# Reading the interface between a minibinder and CheX

Our target is the chemotaxis protein CheX from Azovibrio restrictus: MTAPTPIKKALKPADVEVFAETIGHYFERITGEKALVRTAYLLETEAPPQDDFNGMIIVHGSYQGSVCFAAPRGLLTHVLMRMGQQEYSDADHLDIVGEIANTLAGRARRVLGEGLEITPPHTYTRAGRALPSPASGTPLVIPFTWQIYAAVLVVHLDVLG

Our starting design is a minibinder of 63 residues: MKKKIKHLYAINESPSSGGNPRYKVQMIDVEDVDDPDDIDFSGFDLSEEAKEDVKEVFRRLSR

The two are predicted to dock like this:
């Protein structure tokens, strides 16, 4: 009898490539312009970044953890405009930040594994709070830019063995 | 004082020809680096703009 041991290790460059591709392709498909993804980092000693609006997806199954998309209001307003929205309430911003988070997490399933389940997004503003992430490892932070805006995807996953 | 980061990933994107983007990602160990100008980019095929983006992330996280 051998219990599988969760192994918390740095995501491989190939895993990061999949997330970078997912971010760039998503923005290209919905707006006609790719996001620029130039770096990522493993954040050792502080809470992951957040922004004006945040969409957090809890992940379970083959992995446990979370994926969070955080973006400034300006980015999200611009995306809403590109999608034909005529109203730009805080609720509209929360809806779109959650929709983007859900799409990015779902498309990254190659990295996350086929036995993976994602939850509906938990969305919040700067005044709100993230859910506790079920992962205990080091989060991967992927900053990126689209047009003049900066945003981030935070991938915080333990691999369950 | 412990560093906020020990590993950076540098990401070099090539133009896509209608298929998969050509991303090349390399991990850079920065545990023993204090000055962003000392980051060892040897062996990495990065533009100067990409190198500066990596250094800027390192600067922000090193404060």
């Amino acid at each position: 009898m051998t219990a599988p041991t969760p192994i918390k290790k740095a995501l491989k460059p190939a895993d990061v490539e999949v997330f970078a591709e997912t971010i760039g392709h998503y923005f290209e498909r919905i707006t006609g312009e790719k996001a620029l993804v130039r770096t990522a980092y493993l954040l050792e000693t502080e809470a992951p970044p957040q922004d004006d609006f945040n969409g957090m997806i809890i992940v379970h199954g083959s992995y446990q953890g979370s994926v969070c998309f955080a973006a400034p209001r300006g980015l999200l307003t611009h995306v809403l405009m590109r999608m034909g929205q005529q109203e730009y309430s805080d609720a509209d911003h929360l809806d779109i930040v959650g929709e983007i988070a859900n799409t990015l997490a779902g498309r990254a399933r190659r990295v996350l594994g086929e036995g993976l389940e994602i939850t509906p997004p938990h969305t919040y503003t700067r005044a709100g709070r993230a859910l506790p992430s079920p992962a205990s490892g080091t989060p991967l932070v992927i900053p990126f830019t689209w047009q003049i805006y900066a945003a981030v995807l935070v991938v915080h996953l333990d691999v369950l063995g | 004082m412990k560093k906020k980061i020990k590993h950076l990933y540098a990401i070099n994107e090539s133009p896509s020809s209608g298929g998969n983007p050509r991303y090349k990602v390399q991990m850079i160990d920065v545990e023993d680096v204090d000055d962003p100008d000392d980051i060892d980019f040897s062996g990495f095929d990065l533009s100067e703009e990409a190198k500066e983006d990596v250094k800027e992330v390192f600067r922000r996280l090193s404060r």

The binder's first strand pairs with the target strand running from Arg38 to Leu42. On one side, the binder's second strand meets the target helix bearing Pro13, Val16, Glu17, Ala20 and Glu21. On the other, a binder helix faces the target's Arg38, Thr39 and Tyr41. The binder's N-terminal loop lies along the target's Leu43 to Glu46.

Every structure and every effect on binding here comes from computation, not experiment. Each trial edits the binder and is compared with the parent, the best design up to that point.

## The strands and their neighbours

We begin with tyrosine in place of both Lys6 and Leu8, and glutamine in place of Glu49, together predicted to reduce affinity. In the parent, Lys6 lies against the target's Glu44, Leu8 meets its Tyr41, and Glu49 forms a salt bridge with its Arg38. The variant cannot be placed reliably, so lost charge and added bulk remain only possible explanations.

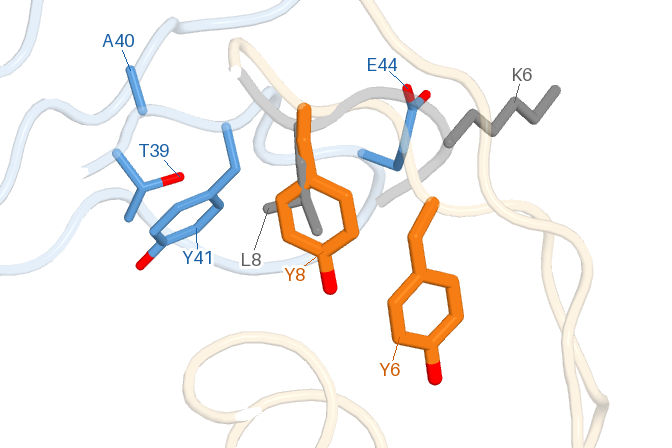
Tyrosines in place of Leu8 and Lys6 near the target's Tyr41 and Glu44, with old side chains gray, new ones orange and target residues blue. In every panel, a dashed line is a polar contact in that particular model; some don't hold up in repeat predictions, and the text doesn't count them.

With leucine in place of Tyr23, the modelled complex is more stable. The tyrosine reaches Glu17, Ala20 and Glu21 on the target helix; leucine keeps only Ala20 and Glu21, and the backbone hydrogen bond from binder Val25 to Glu17 goes too. These losses don't explain a gain, though a compact aliphatic group may sit more comfortably over the small alanine. This variant becomes the parent.

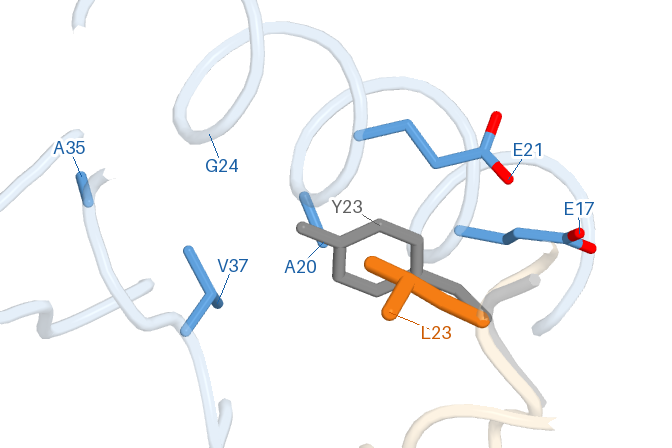
Leucine in place of Tyr23, with the target's Glu17, Ala20 and Glu21.

The variant with glutamine in place of Tyr9 and isoleucine in place of Ala10 is predicted to bind far less tightly. Tyr9 fills a hydrophobic patch formed by the target's Pro13, Val16, Ala40, Leu42 and Leu140, while Ala10 only grazes its Arg38. No dependable pose emerges. A polar amide is probably a poor substitute for that ring, but the two edits cannot be separated.

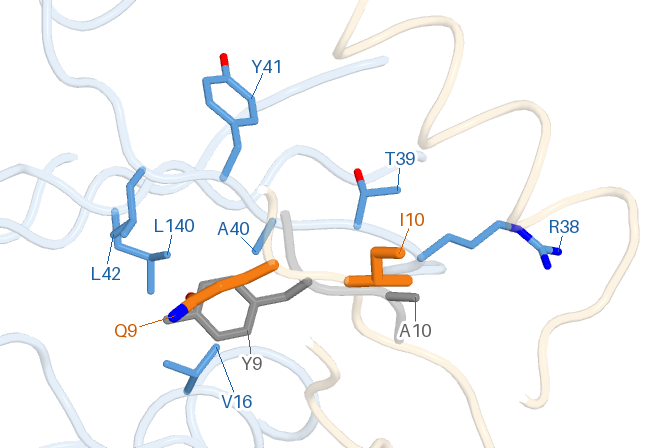
Glutamine in place of Tyr9 and isoleucine in place of Ala10, with the target's Val16, Arg38, Ala40, Leu42 and Leu140.

## The N-terminal loop and adjoining strand

Now take glutamine in place of Lys2 and tryptophan in place of Lys4, a pair expected to weaken the complex greatly. Position 2 hardly engages the target either way. Tryptophan keeps the backbone hydrogen bond to the target's Glu44 and spreads over Leu43, Thr45 and Glu46, but cannot reproduce lysine's salt bridge to Glu46. On this acidic loop, charge seems worth more than surface area.

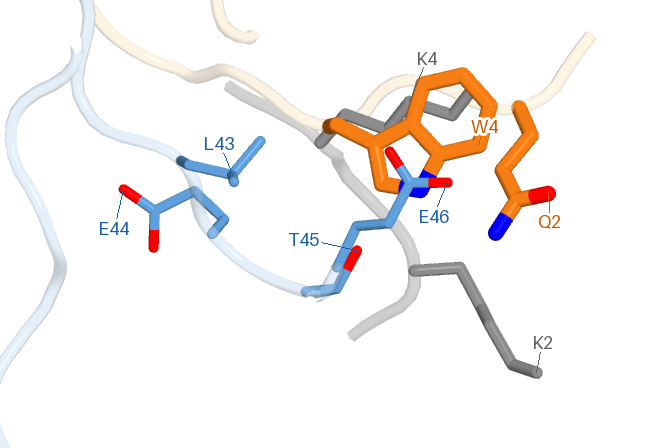
Tryptophan in place of Lys4 and glutamine in place of Lys2, with the target's Leu43 to Glu46.

Arginine in place of Lys3, with lysine in place of Ile5, is predicted to reduce affinity sharply. Position 3 is peripheral, but Ile5 rests on the target's Tyr41, and its replacement merely brushes Glu44. Binder Lys4 also loses its hold on the target's Glu44 and Glu46. Position 5 may therefore be a hydrophobic anchor that keeps the loop seated.

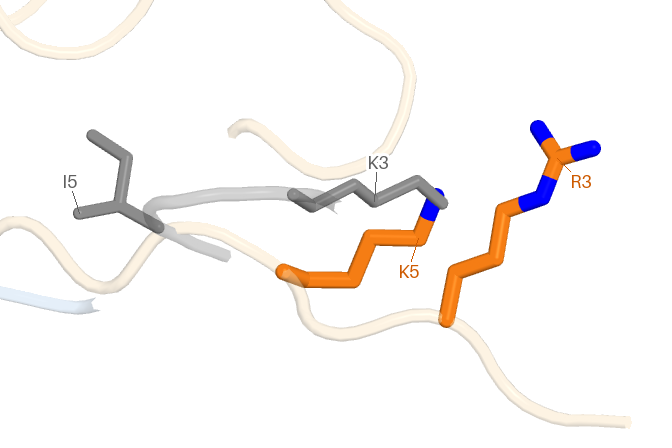
Lysine in place of Ile5 and arginine in place of Lys3, with the old binder laid onto the new pose and no target residue close enough to draw.

Following serine in place of Met1, leucine in place of Lys3 and glutamine in place of Tyr9, the computed complex is much less stable. The first two positions make little or no contact. Gln9 preserves the backbone bond to the target's Ala40 but leaves the hydrophobic patch. The binder shifts, and its Lys4 lets go of the target's Glu46. Glutamine at position 9 again accompanies a large loss, although never as the sole edit.

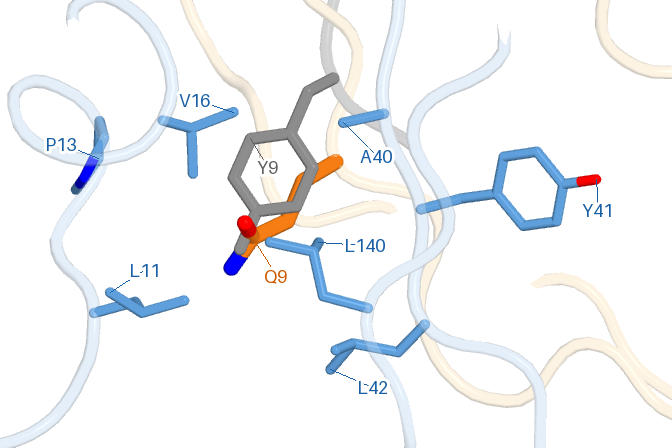
Glutamine in place of Tyr9, with the target's Pro13, Val16, Ala40, Leu42 and Leu140.

## The binder helix and the target's Tyr41

With tyrosine in place of Leu61, the binder is predicted to hold about as tightly as the parent. Leucine touches only the target's Tyr41; tyrosine adds a hydrogen bond to it and reaches Leu43 and Glu46. Elsewhere, however, binder Glu49 loses its salt bridge to the target's Arg38. Gains and losses may cancel, and we keep the parent.

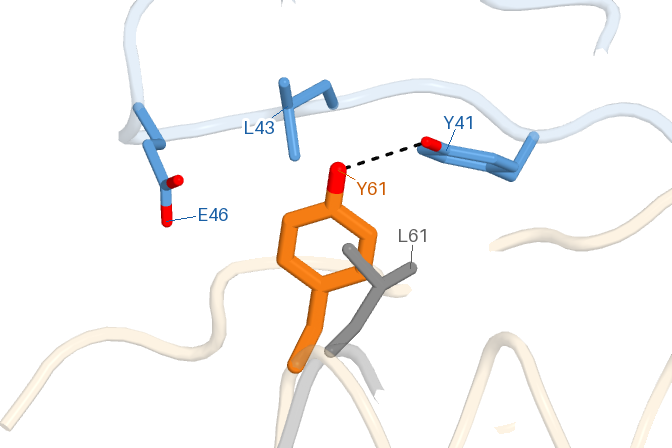
Tyrosine in place of Leu61, with the target's Tyr41, Leu43 and Glu46.

Valine in place of Arg60 is expected to leave the complex essentially unchanged. Neither side chain makes lasting contact with the target, which may be why removing a charge matters so little. The edit is not kept.

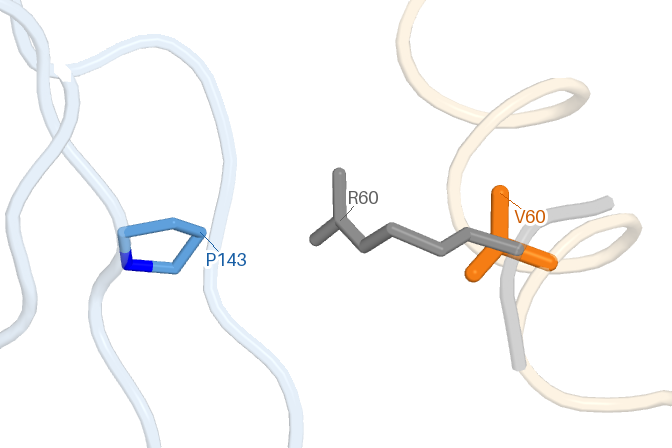
Valine in place of Arg60, with the target's Pro143.

Valine in place of Ile5, together with threonine in place of Val57, is predicted to enhance affinity. Val5 still supplies a nonpolar contact to the target's Tyr41. Threonine, nearly valine's shape, stays against the target's Thr39 and Tyr41 and adds a hydrogen bond to Thr39. That bond is an attractive explanation, but the edits come together, and binder Ile11 meanwhile loses its backbone bond to the target's Arg38. Both edits go forward.

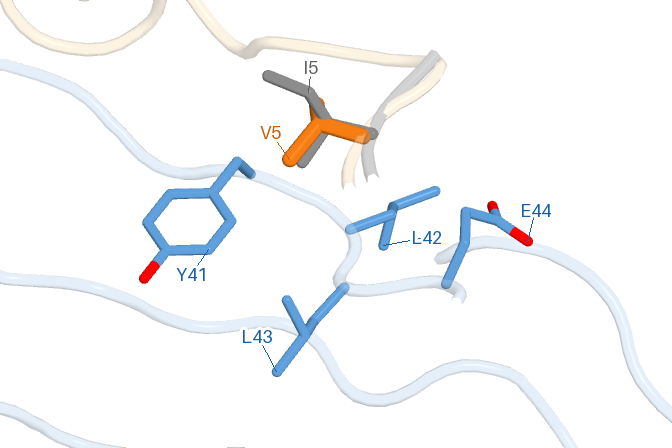
Valine in place of Ile5, with the target's Tyr41 to Glu44.

After leucine in place of Lys24 and methionine in place of Leu61, the modelled complex is about equally stable. Position 24 gives up only a glancing contact with the target's Glu17, and methionine meets its Tyr41 as leucine does. One hydrophobic side chain seems to stand in for another, and the parent stays.

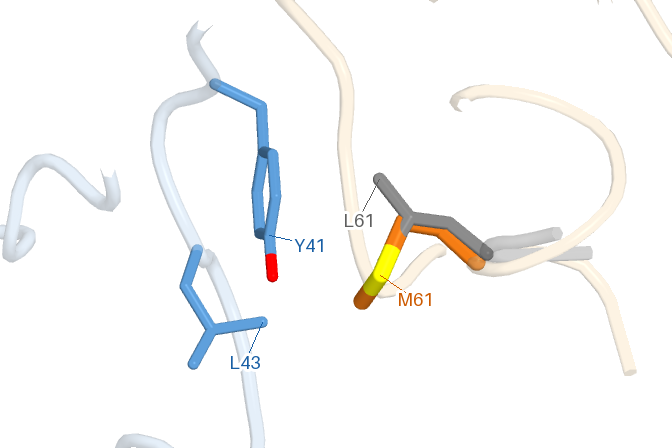
Methionine in place of Leu61, with the target's Tyr41 and Leu43.

The variant with serine in place of both His7 and Asp53, and glutamate in place of Leu61, is predicted to bind less tightly. Ser7 maintains the backbone pairing with the target's Leu42, Ser53 still touches its Arg38, and Glu61 adds a hydrogen bond to its Tyr41. The contacts offer no clear explanation. Removing an acid beside Arg38, or bringing one near the acidic loop, could be costly.

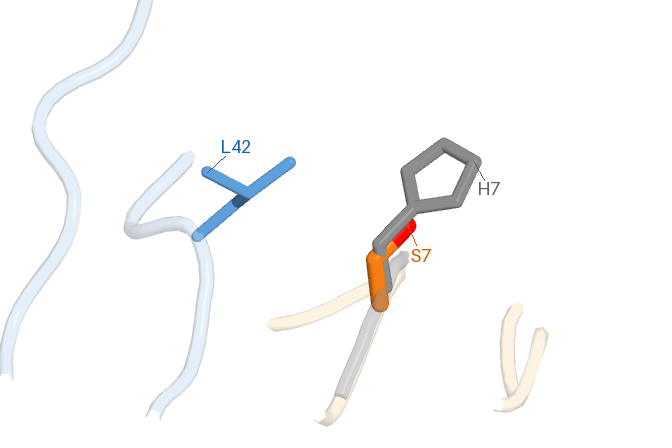
Serine in place of His7, with the target's Leu42.

## The hydrophobic patch and the interface edges

Leucine in place of Val25 is expected to weaken the complex. Valine touches the target's Pro13, Val16 and Glu17; leucine loses Pro13, and binder Tyr9 comes away from the target's Leu42. The longer side chain may disturb the fit of the neighbouring ring.

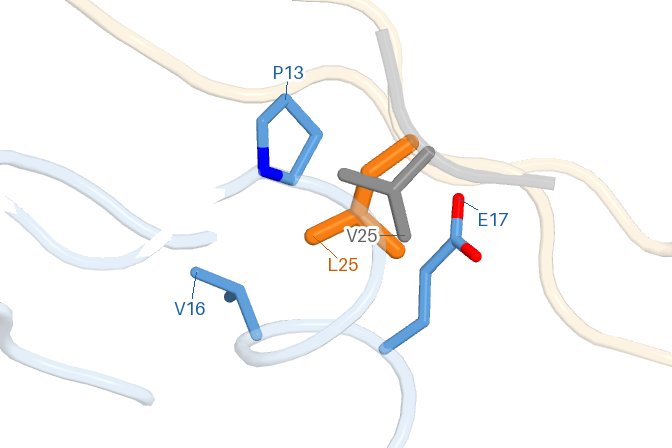
Leucine in place of Val25, with the target's Pro13, Val16 and Glu17.

Lysine in place of His7, phenylalanine in place of Tyr9 and glutamine in place of Ser14 are together predicted to enhance affinity. Lys7 keeps the pairing with the target's Leu42, and position 14 stays out of contact. Phenylalanine covers the same patch as tyrosine, giving up the hydroxyl's hydrogen bond to the backbone of the target's Leu11. Binder Ile11 regains its contact with the target's Ala20 and its backbone bond to Arg38. The ring seems sufficient without the hydroxyl, though no edit can claim the gain alone. We carry all three forward.

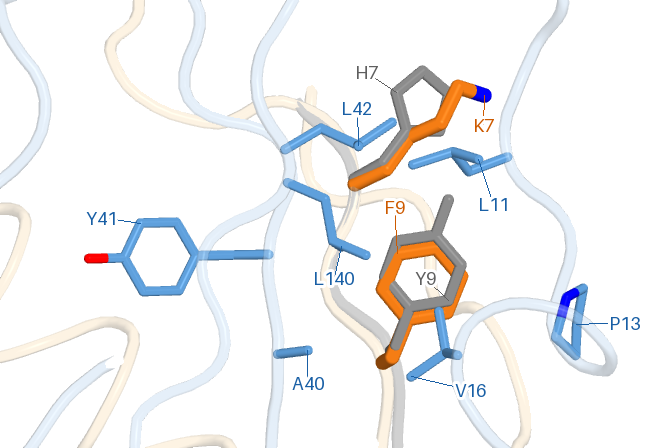
Phenylalanine in place of Tyr9 and lysine in place of His7, with the target's Leu11, Pro13, Val16, Ala40, Leu42 and Leu140.

With histidine in place of Lys6 and phenylalanine in place of both Met27 and Glu49, the predicted complex is far less stable. His6 still meets the target's Glu44, though largely without charge, and position 27 still just skims its Pro13. Phe49 abandons the salt bridge with the target's Arg38. Weaker electrostatic attraction is plausible, but that bridge also vanishes in the Tyr61 variant without a net penalty, so it may not be the whole story.

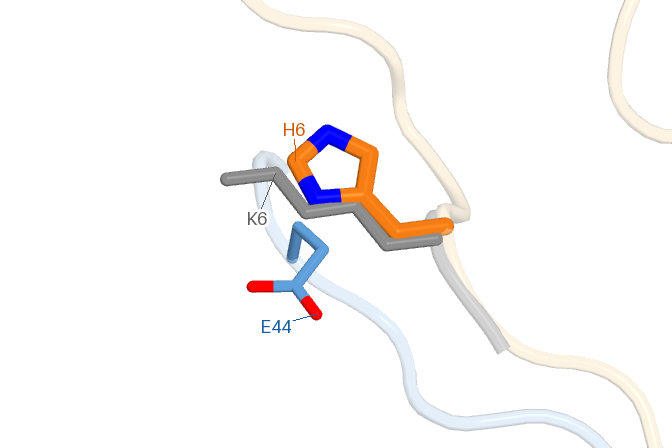
Histidine in place of Lys6, with the target's Glu44.

The variant with proline in place of Lys2 and valine in place of Lys24 is predicted to bind about as tightly as the parent. Proline settles against the target's Thr45, which lysine only brushes, and position 24 remains out of contact. Both look like tolerant edge positions, and neither edit is retained.

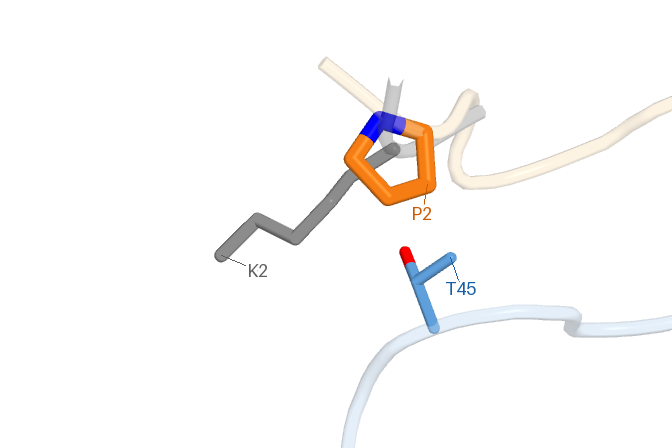
Proline in place of Lys2, with the target's Thr45.

Methionine in place of Lys3, leucine in place of Phe9 and asparagine in place of Leu61 are expected to weaken the complex. Position 3 remains marginal, and Asn61 adds a hydrogen bond to the target's Tyr41. Leu9 keeps the target's Val16 and Ala40 but no longer reaches Pro13, Leu42 or Leu140. Being hydrophobic is apparently not enough; this patch seems to need the breadth of a ring.

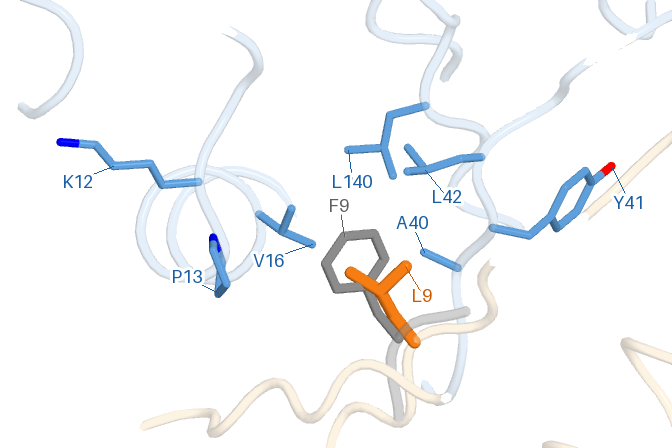
Leucine in place of Phe9, with the target's Pro13, Val16, Ala40, Leu42 and Leu140.

Tyrosine in place of Phe9, glutamate in place of Ala10 and isoleucine in place of Val25 are predicted to reduce affinity. Tyrosine restores the hydrogen bond to the target's Leu11 but loses Pro13 and Leu42. Glu10 only grazes the target's Arg38, forming no salt bridge, and Ile25 keeps valine's contacts. As with leucine, extra bulk at position 25 may displace the ring, though this trial cannot isolate that effect.

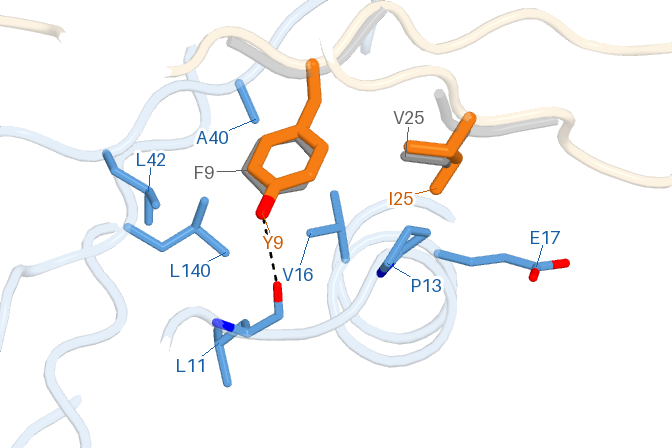
Tyrosine in place of Phe9 and isoleucine in place of Val25, with the target's Leu11, Pro13, Val16, Glu17 and Leu42.

## What this CheX surface wants

The best design overall carries Val5, Lys7, Phe9, Gln14, Leu23 and Thr57. Its interface is modelled with confidence, and it is predicted to bind far better than the start: MKKKVKKLFAINEQPSSGGNPRLKVQMIDVEDVDDPDDIDFSGFDLSEEAKEDVKETFRRLSR

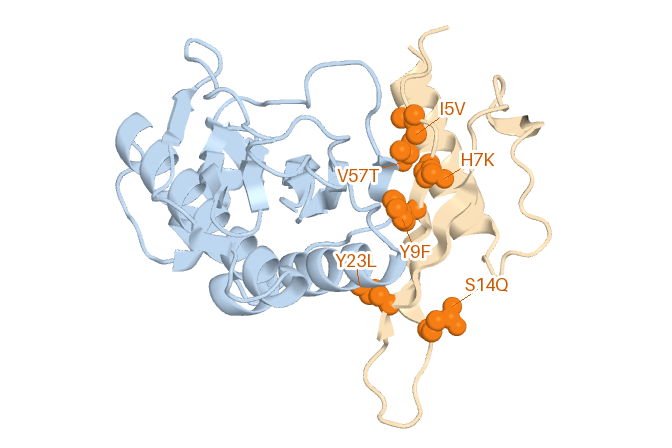
The final complex, with the target pale blue, the binder pale orange and side chains that differ from the start as orange spheres.

The predictions favor a binder that pairs its backbone with the target's, through positions 4, 7, 9 and 11, and sets an aromatic ring at position 9 into the patch around the target's Val16, Ala40 and Leu42. Phenylalanine features in the best combination. Against the target helix, they favor compact aliphatic side chains: Ile11, Leu23 and Val25.

Around the target's Tyr41, the favored design has nonpolar residues at binder positions 5, 8 and 61, with Thr57 hydrogen bonding to the target's Thr39. Position 61 also accepts methionine or tyrosine. Complementary charges frame the site: binder Lys4 and Lys6 face the target's Glu46 and Glu44, while binder Glu49 and Asp53 face its Arg38.

The predictions argue against glutamine or leucine at position 9, extra bulk at 25, lysine at 5, and stripping away those framing charges, although most of this evidence comes from combined edits. Binder positions 2, 24 and 60 appear to offer freedom, but little gain.